Target, the XisI protein from Cyanophyceae: MTKSSNYRQIIKKLLTGYYEMAVQGSINLNKIELDKLETDERLAFDEERDQYLWFCSGWEGKNRVRHINMYLQIKDSKIWVEEDNTDLWVVDDLLAAGIPKQDIVLGFHHPSKRAFTEFAPV

Starting design, an 82-residue minibinder: DKSDRYFNRFLLALLNLLLSLLEKLKKKGKFSPELEAAYKKFAEYREQLVSGEFPETFDRDERRAIARLVKRYIKRLLEEAQ

Modelled complex:
């Protein structure tokens, strides 16, 4: 198994797990929130271009809901964390899965700030 | 704020899942004093979210810390069920 192939499997497993937690919790939530929030959790994986999204879309009353929960990509054999708006801190789970710090890029940071972290700047 | 509303909805979903897992352990008689204290604390957070009091009680960083704590408990309980 190549490094990038292994990273694809790890990312899909992590995002699918978070998605499943959110879906399971939302089943009980719909009973409580009385039908004004009509949203769905969604996964979108493009393995050819190594783009991995977990997002929520739908409606809150007449307001359009579109919210990225997490966005990861693989670029130059490294995992780029482009967004983590859930504060689950996906980096901790990437490290626990055995991905070294030098293969993780905090893409949500401006490039000039990445040199001051423990993670790869590129 | 719409960003806070989406976060609170997500946290509420996680709390519902966690409390469901803890209730299953309670029914099986596997409810340590630590888990009982955790159950009461997370149930209070859930009530505050439903009532709308949670954003007034906790700032954004505190809410994020709570979400990470809830995730750690869920992961622990799911792993121990194996």
């Amino acid at each position: 198994m190549t490094k990038s192939s292994n990273y694809r499997q790890i990312i899909k497993k992590l995002l699918t797990g978070y998605y499943e937690m959110a879906v399971q919790g939302s089943i009980n939530l719909n009973k409580i929130e009385l039908d004004k929030l009509e949203t769905d959790e969604r996964l979108a994986f493009d393995e050819e271009r190594d783009q991995y999204l977990w997002f929520c879309s739908g409606w809150e009353g007449k307001n359009r809901v579109r919210h990225i929960n997490m966005y990861l990509q693989i670029k130059d054999s490294k995992i780029w964390v482009e967004e983590d708006n859930t504060d689950l801190w996906v980096v901790d789970d990437l490290l626990a899965a055995g991905i070294p710090k030098q293969d993780i890029v905090l893409g949500f940071h401006h490039p000039s700030k990445r040199a001051f972290t423990e993670f790869a700047p590129v | 704020d719409k960003s806070d509303r989406y976060f609170n909805r997500f946290l509420l979903a996680l709390l519902n899942l966690l409390l469901s897992l803890l209730e299953k352990l309670k029914k099986k008689g596997k409810f340590s004093p630590e888990l009982e204290a955790a159950y009461k604390k997370f149930a209070e957070y859930r009530e505050q979210l439903v009532s709308g009091e949670f954003p007034e009680t906790f700032d954004r960083d505190e809410r994020r810390a709570i979400a990470r704590l809830v995730k750690r408990y869920i992961k622990r309980l799911l792993e121990e069920a194996q």

The site on XisI included a helix running through Tyr18, Met21 and Gly25, strands bearing Glu41, Val65's neighbor His67 and Trp54, and a stretch from Asn85 to Asp93 that mixed acidic and hydrophobic side chains. All structures here were modelled, and every effect on binding is a prediction drawn from them, not a measurement. The starting design had no reliable docked position.

Introducing Arg9Asn in the binder's first helix gave looser predicted binding. Neither version docked convincingly, so contacts could not explain the difference.

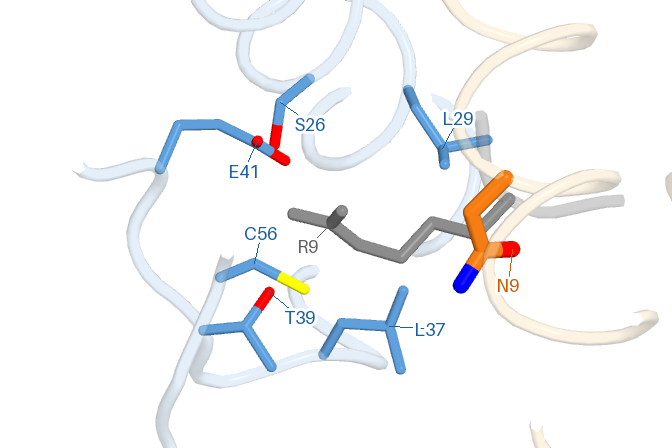
Arg9Asn near target Leu37, Glu41 and Cys56, with the old side chain gray, the new one orange and target residues blue. The close-ups each come from a single predicted structure, whose polar contacts are dashed; a bond that most other predictions lack is treated as absent in the text.

For Phe7Lys, the predicted change in binding was a large increase. The binder now settled into a credible pose, with Lys7, on helix 1, just grazing target Asn85 and Asp87. A positive charge may suit that acidic neighborhood better than an aromatic ring, though such light contact hardly explains so large a gain. This mutant became the running best.

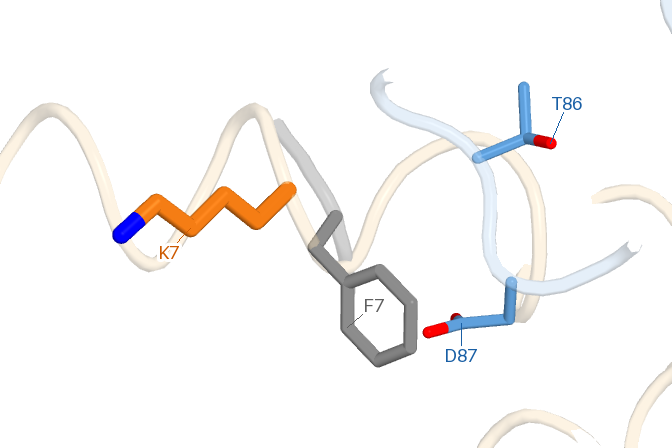
Phe7Lys beside target Thr86 and Asp87.

The computed verdict on Arg9Trp was worse. Arg9 had formed a salt bridge with target Glu41 and rested against Cys56. Tryptophan lay against Glu41 but could not pair with its charge, a likely reason for the decline.

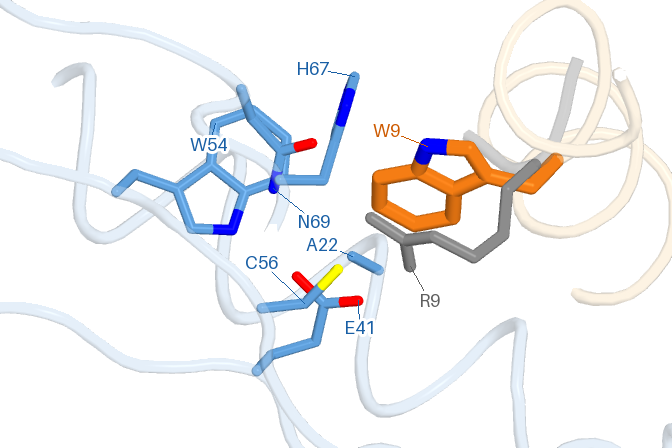
Arg9Trp with target Glu41, Trp54, Cys56 and His67.

With Leu14Phe/Leu17Arg, the modelled complex seemed far more loosely bound. Both helix 1 leucines had leaned on target Met21, and Leu17 also on Gln24. Phe14 reached further, adding Tyr18 and Leu88, but Arg17 left Met21 and only brushed Gln24 and Asn28. Binder Phe10 also lost target Leu88. Either substitution could have upset this hydrophobic cluster.

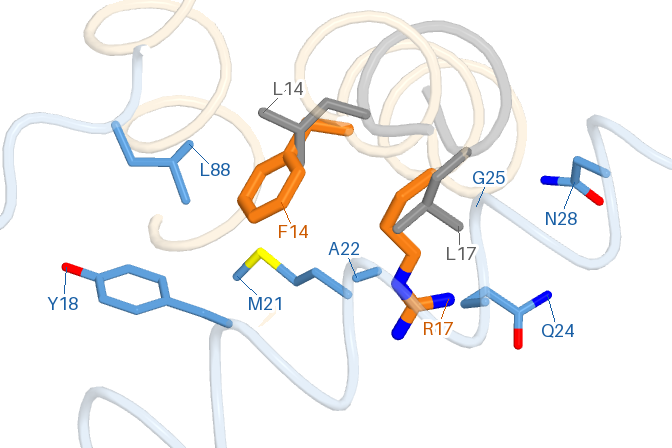
Leu14Phe/Leu17Arg around target Tyr18, Met21, Gln24 and Leu88.

Introducing Arg64Val in helix 3 loosened predicted binding. The long arginine had lain against target Trp89, a ring well suited to a positive partner, whereas the short valine touched Asp87 instead. Binder Arg68 shifted onto Trp89 and gave up its bonds to target Asp93 and the Leu88 backbone.

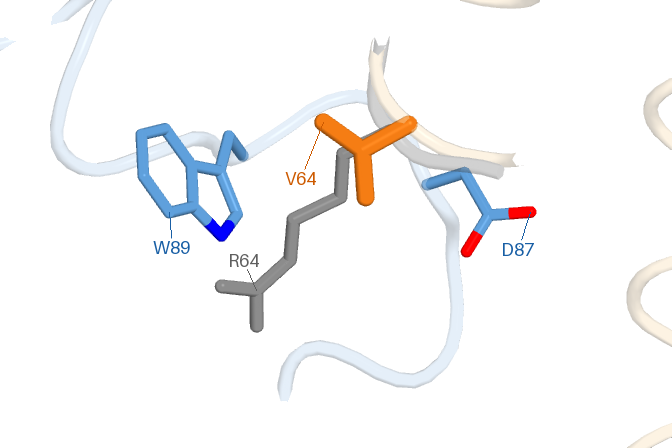
Arg64Val beside target Asp87 and Trp89.

For Lys7Arg/Arg63Glu, predicted binding was essentially unchanged. Arg7 gained a salt bridge to target Asp87, while position 63, on helix 3, traded its own bridge to Asp87 for a repulsive pairing of like charges. Binder Arg60 also engaged that aspartate, so gains and losses may have cancelled. The running best stayed as it was.

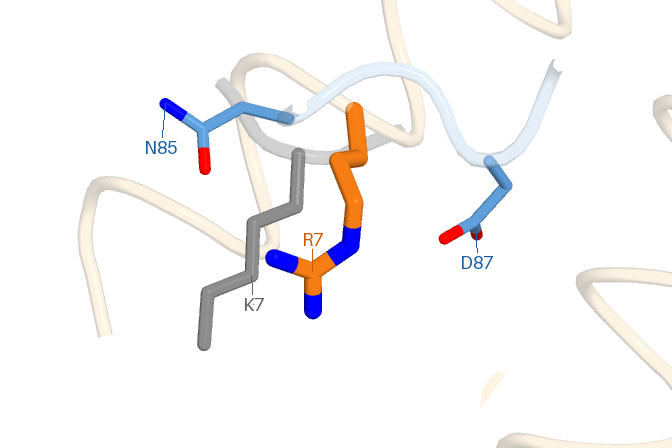
Lys7Arg beside target Asn85 and Asp87.

The predicted call on Arg5Lys/Arg63Tyr/Lys71Arg was worse. Lys5, on helix 1, kept the salt bridge to target Glu60. Tyr63 touched Asp87 without pairing with its charge, and Arg71, on helix 3, held Asp93 and Leu88 but let go of Met21. No single substitution could be blamed.

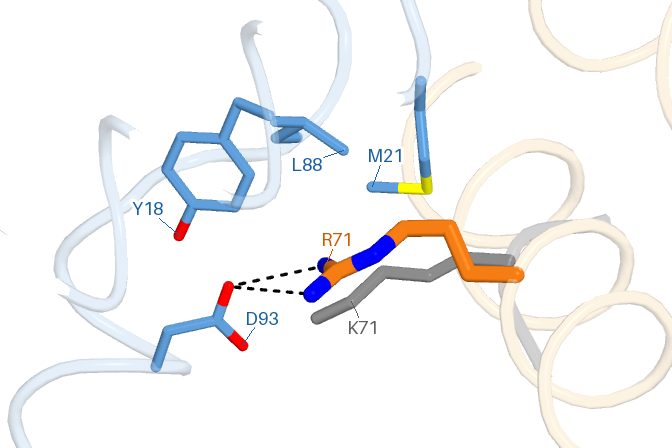
Lys71Arg among target Tyr18, Met21, Leu88 and Asp93.

With Asp1Ser/Tyr6Met, the modelled complex seemed more tightly bound. Position 1, at the binder's tip, made no lasting contact in either form. Met6, on helix 1, stayed against target Val65 and His67 but lacked the tyrosine's hydrogen bond to Glu60. A flexible side chain might fit there more easily, or shedding a negative charge might help near an acidic surface. Both substitutions were carried forward.

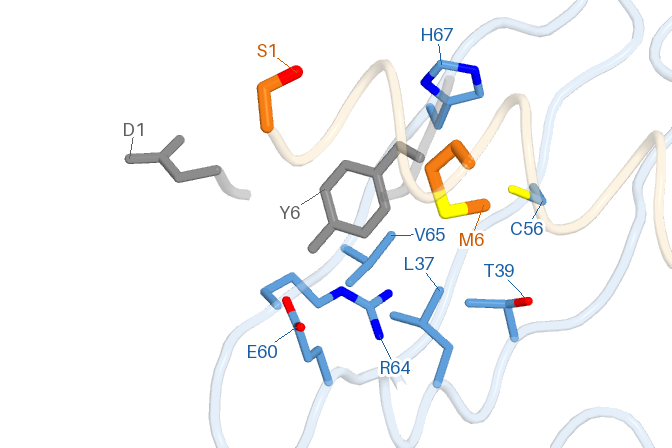
Asp1Ser/Tyr6Met, with target Glu60, Val65 and His67.

Introducing Lys2Leu tightened predicted binding. The lysine had found no steady partner, whereas leucine nestled against target Val65, plausibly extending the hydrophobic contact made by Met6 one helical turn away. Binder Arg9 also gained a hydrogen bond to the backbone of target Leu37. This became the running best.

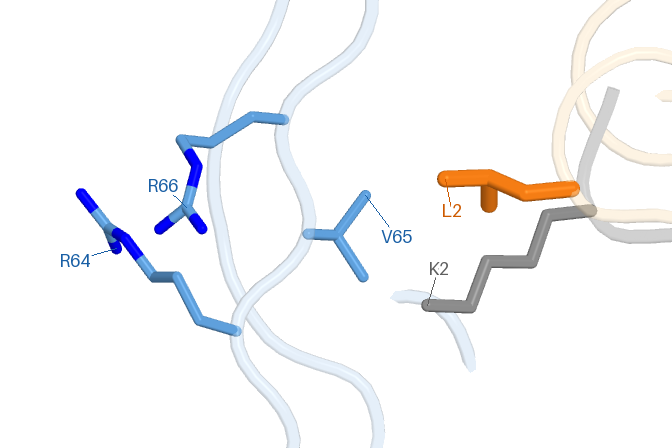
Lys2Leu beside target Arg64, Val65 and Arg66.

For Ala13Tyr, the predicted change was a decrease in binding. Ala13, on helix 1, had touched only target Gly25, and tyrosine added Ala22, Ser26 and Leu29. However, binder Leu12 lost Leu29, and binder Arg68 lost a hydrogen bond to the backbone of target Trp89. The rigid ring may have won its contacts by displacing others.

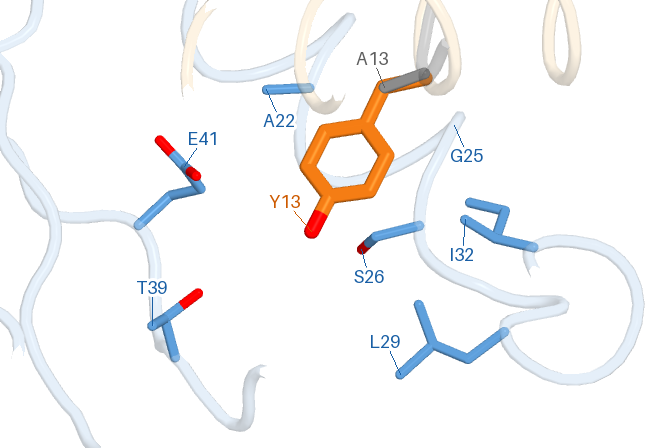
Ala13Tyr among target Ala22, Gly25, Ser26 and Leu29.

The computed verdict on Leu14Trp/Arg63Lys/Arg64Phe was much worse. Trp14 added target Trp54 and Leu88 to its Met21 contact, but binder Phe10 again lost Leu88, suggesting that a ring at 14 crowded it. Lys63 dropped the salt bridge to target Asp87, and Phe64 lay against Asp87 and Trp89 with no charge to offer.

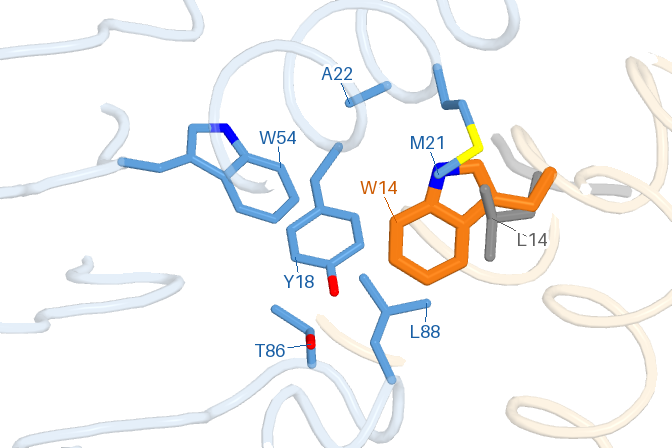
Leu14Trp among target Met21, Trp54 and Leu88.

With Arg5Ile/Val50Ile/Arg64Phe, the modelled complex seemed much more weakly held. Ile5 could not keep the salt bridge to target Glu60. Position 50, on helix 2, remained marginal, skimming Glu33 instead of Ile32 and Leu34, and Phe64 again met Asp87 and Trp89. Binder Arg9 also lost its links to target Asp35 and Leu37. Removing two positive charges from an acidic interface was a plausible cause.

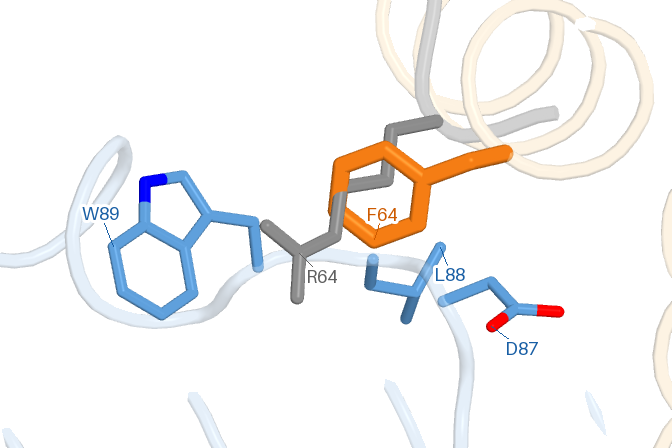
Arg64Phe beside target Asp87, Leu88 and Trp89.

Introducing Lys71Ile left predicted binding steady. Isoleucine preserved the contacts with target Met21 and Leu88 while giving up the salt bridge to Asp93, suggesting that a hydrophobic side chain could do without that bridge. The running best kept its lysine.

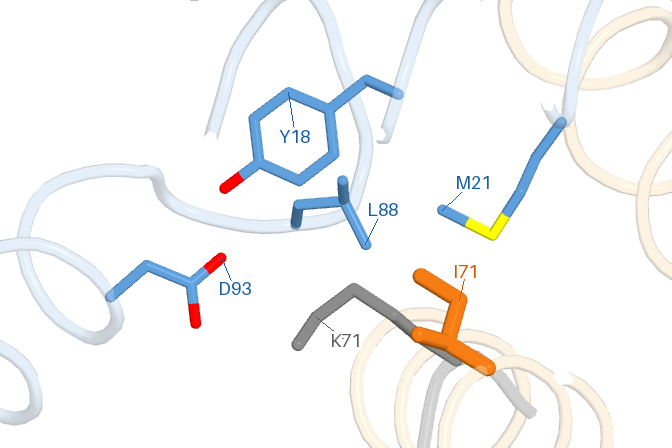
Lys71Ile among target Met21, Leu88 and Asp93.

For Leu17Phe/Arg68Tyr/Lys71Phe, predicted binding fell sharply. Phe17 kept the leucine's partners, and Phe71 spread across target Tyr18, Met21, Leu88 and Asp93 without a salt bridge. On helix 3, Arg68 had bridged to target Asp92 and Asp93 and bonded to the Trp89 backbone, whereas tyrosine scarcely reached Asp92. That was the most visible loss, though it was not tested alone.

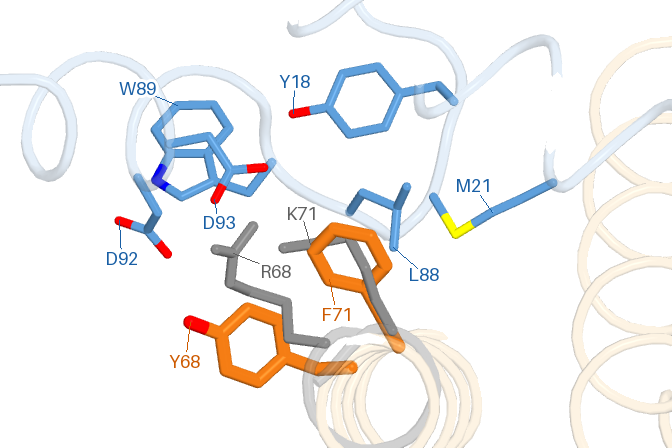
Arg68Tyr/Lys71Phe near target Met21, Leu88, Asp92 and Asp93.

The predicted call on Leu17Trp/Val50His was far worse. Trp17 touched target Met21 and Gln24 just as leucine had, and His50 gained a hydrogen bond to Glu33. The contacts did not explain the drop, although every mutant replacing Leu17 with something larger had fared poorly.

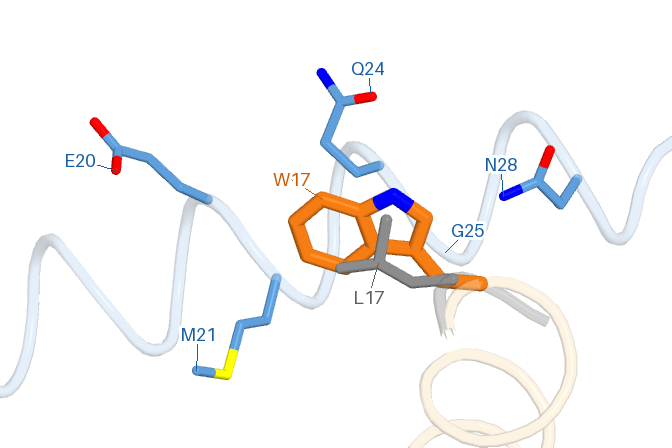
Leu17Trp beside target Met21, Gln24 and Gly25.

With Ser3Lys/Ala13Gln/Val50Ile, the modelled complex seemed more tightly bound. Lys3, on helix 1, gave up the serine's faint contacts with target His67 and Asn85. Gln13 fitted against Ala22 and Gly25 and hydrogen-bonded to Ser26 and Glu41, bonds that tyrosine had not made. Ile50 now rested on Ile32 and Glu33. Binder Arg5 picked up target Glu33 and the Asp35 backbone, while Arg9 released Asp35 and the Leu37 backbone. Glutamine's flexible, polar side chain looked well matched, but the credit belonged to the trio, and all three were carried forward.

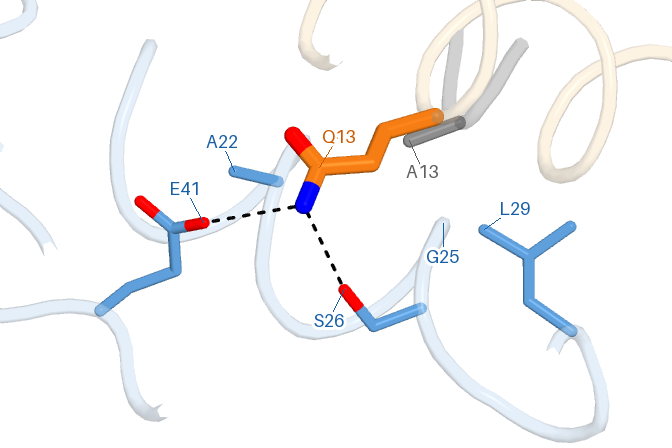
Ala13Gln among target Ala22, Gly25, Ser26 and Glu41.

Introducing Met6Pro loosened predicted binding. Methionine had covered target Leu37, Val65 and His67, whereas proline only grazed Asn85. Binder Leu2 also lost target Glu60 and Val65, and Arg5 lost Glu33. Proline lacks a backbone NH and probably distorted the start of the helix.

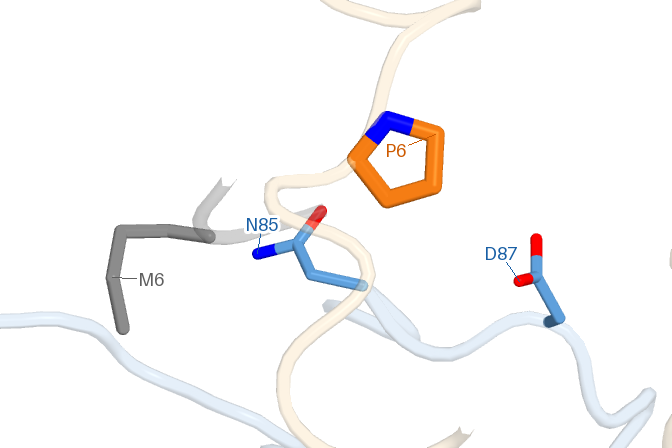
Met6Pro with target Asn85 and Asp87, the old binder overlaid on the new pose.

The best design overall carried Asp1Ser/Lys2Leu/Ser3Lys/Tyr6Met/Phe7Lys/Ala13Gln/Val50Ile. It had a confidently modelled interface and far stronger predicted binding than the start.

Final design: SLKDRMKNRFLLQLLNLLLSLLEKLKKKGKFSPELEAAYKKFAEYREQLISGEFPETFDRDERRAIARLVKRYIKRLLEEAQ

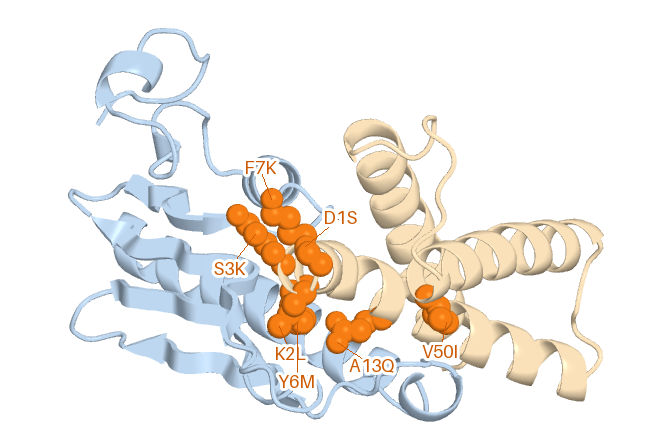
The final complex, with the target pale blue, the binder pale orange and side chains differing from the start as orange spheres.

Against XisI, the predictions favor a hydrophobic stripe on helix 1 flanked by positive charges. Binder Leu2 and Met6 cover the area around target Val65, while Phe10, Leu14 and Leu17 gather around Met21, with Phe10 also reaching Tyr18, Trp54 and Leu88. Position 7 favors lysine over phenylalanine. Glutamine at 13 and isoleucine at 50 fit well, though they helped only as part of a group.

The target's acidic patches favor arginine: binder positions 5 and 9 face Glu33, with 5 also reaching Glu60, and positions 63, 64 and 68 face Asp87, Trp89 and Asp92. Position 71 accepts lysine or isoleucine against target Met21 and Leu88. The predictions argue against proline at 6, tyrosine at 13 and uncharged replacements for Arg9 or Arg64. Less certainly, since these came only in combinations, they also discourage larger residues at 14 and 17 and the loss of charge at 5 or 68.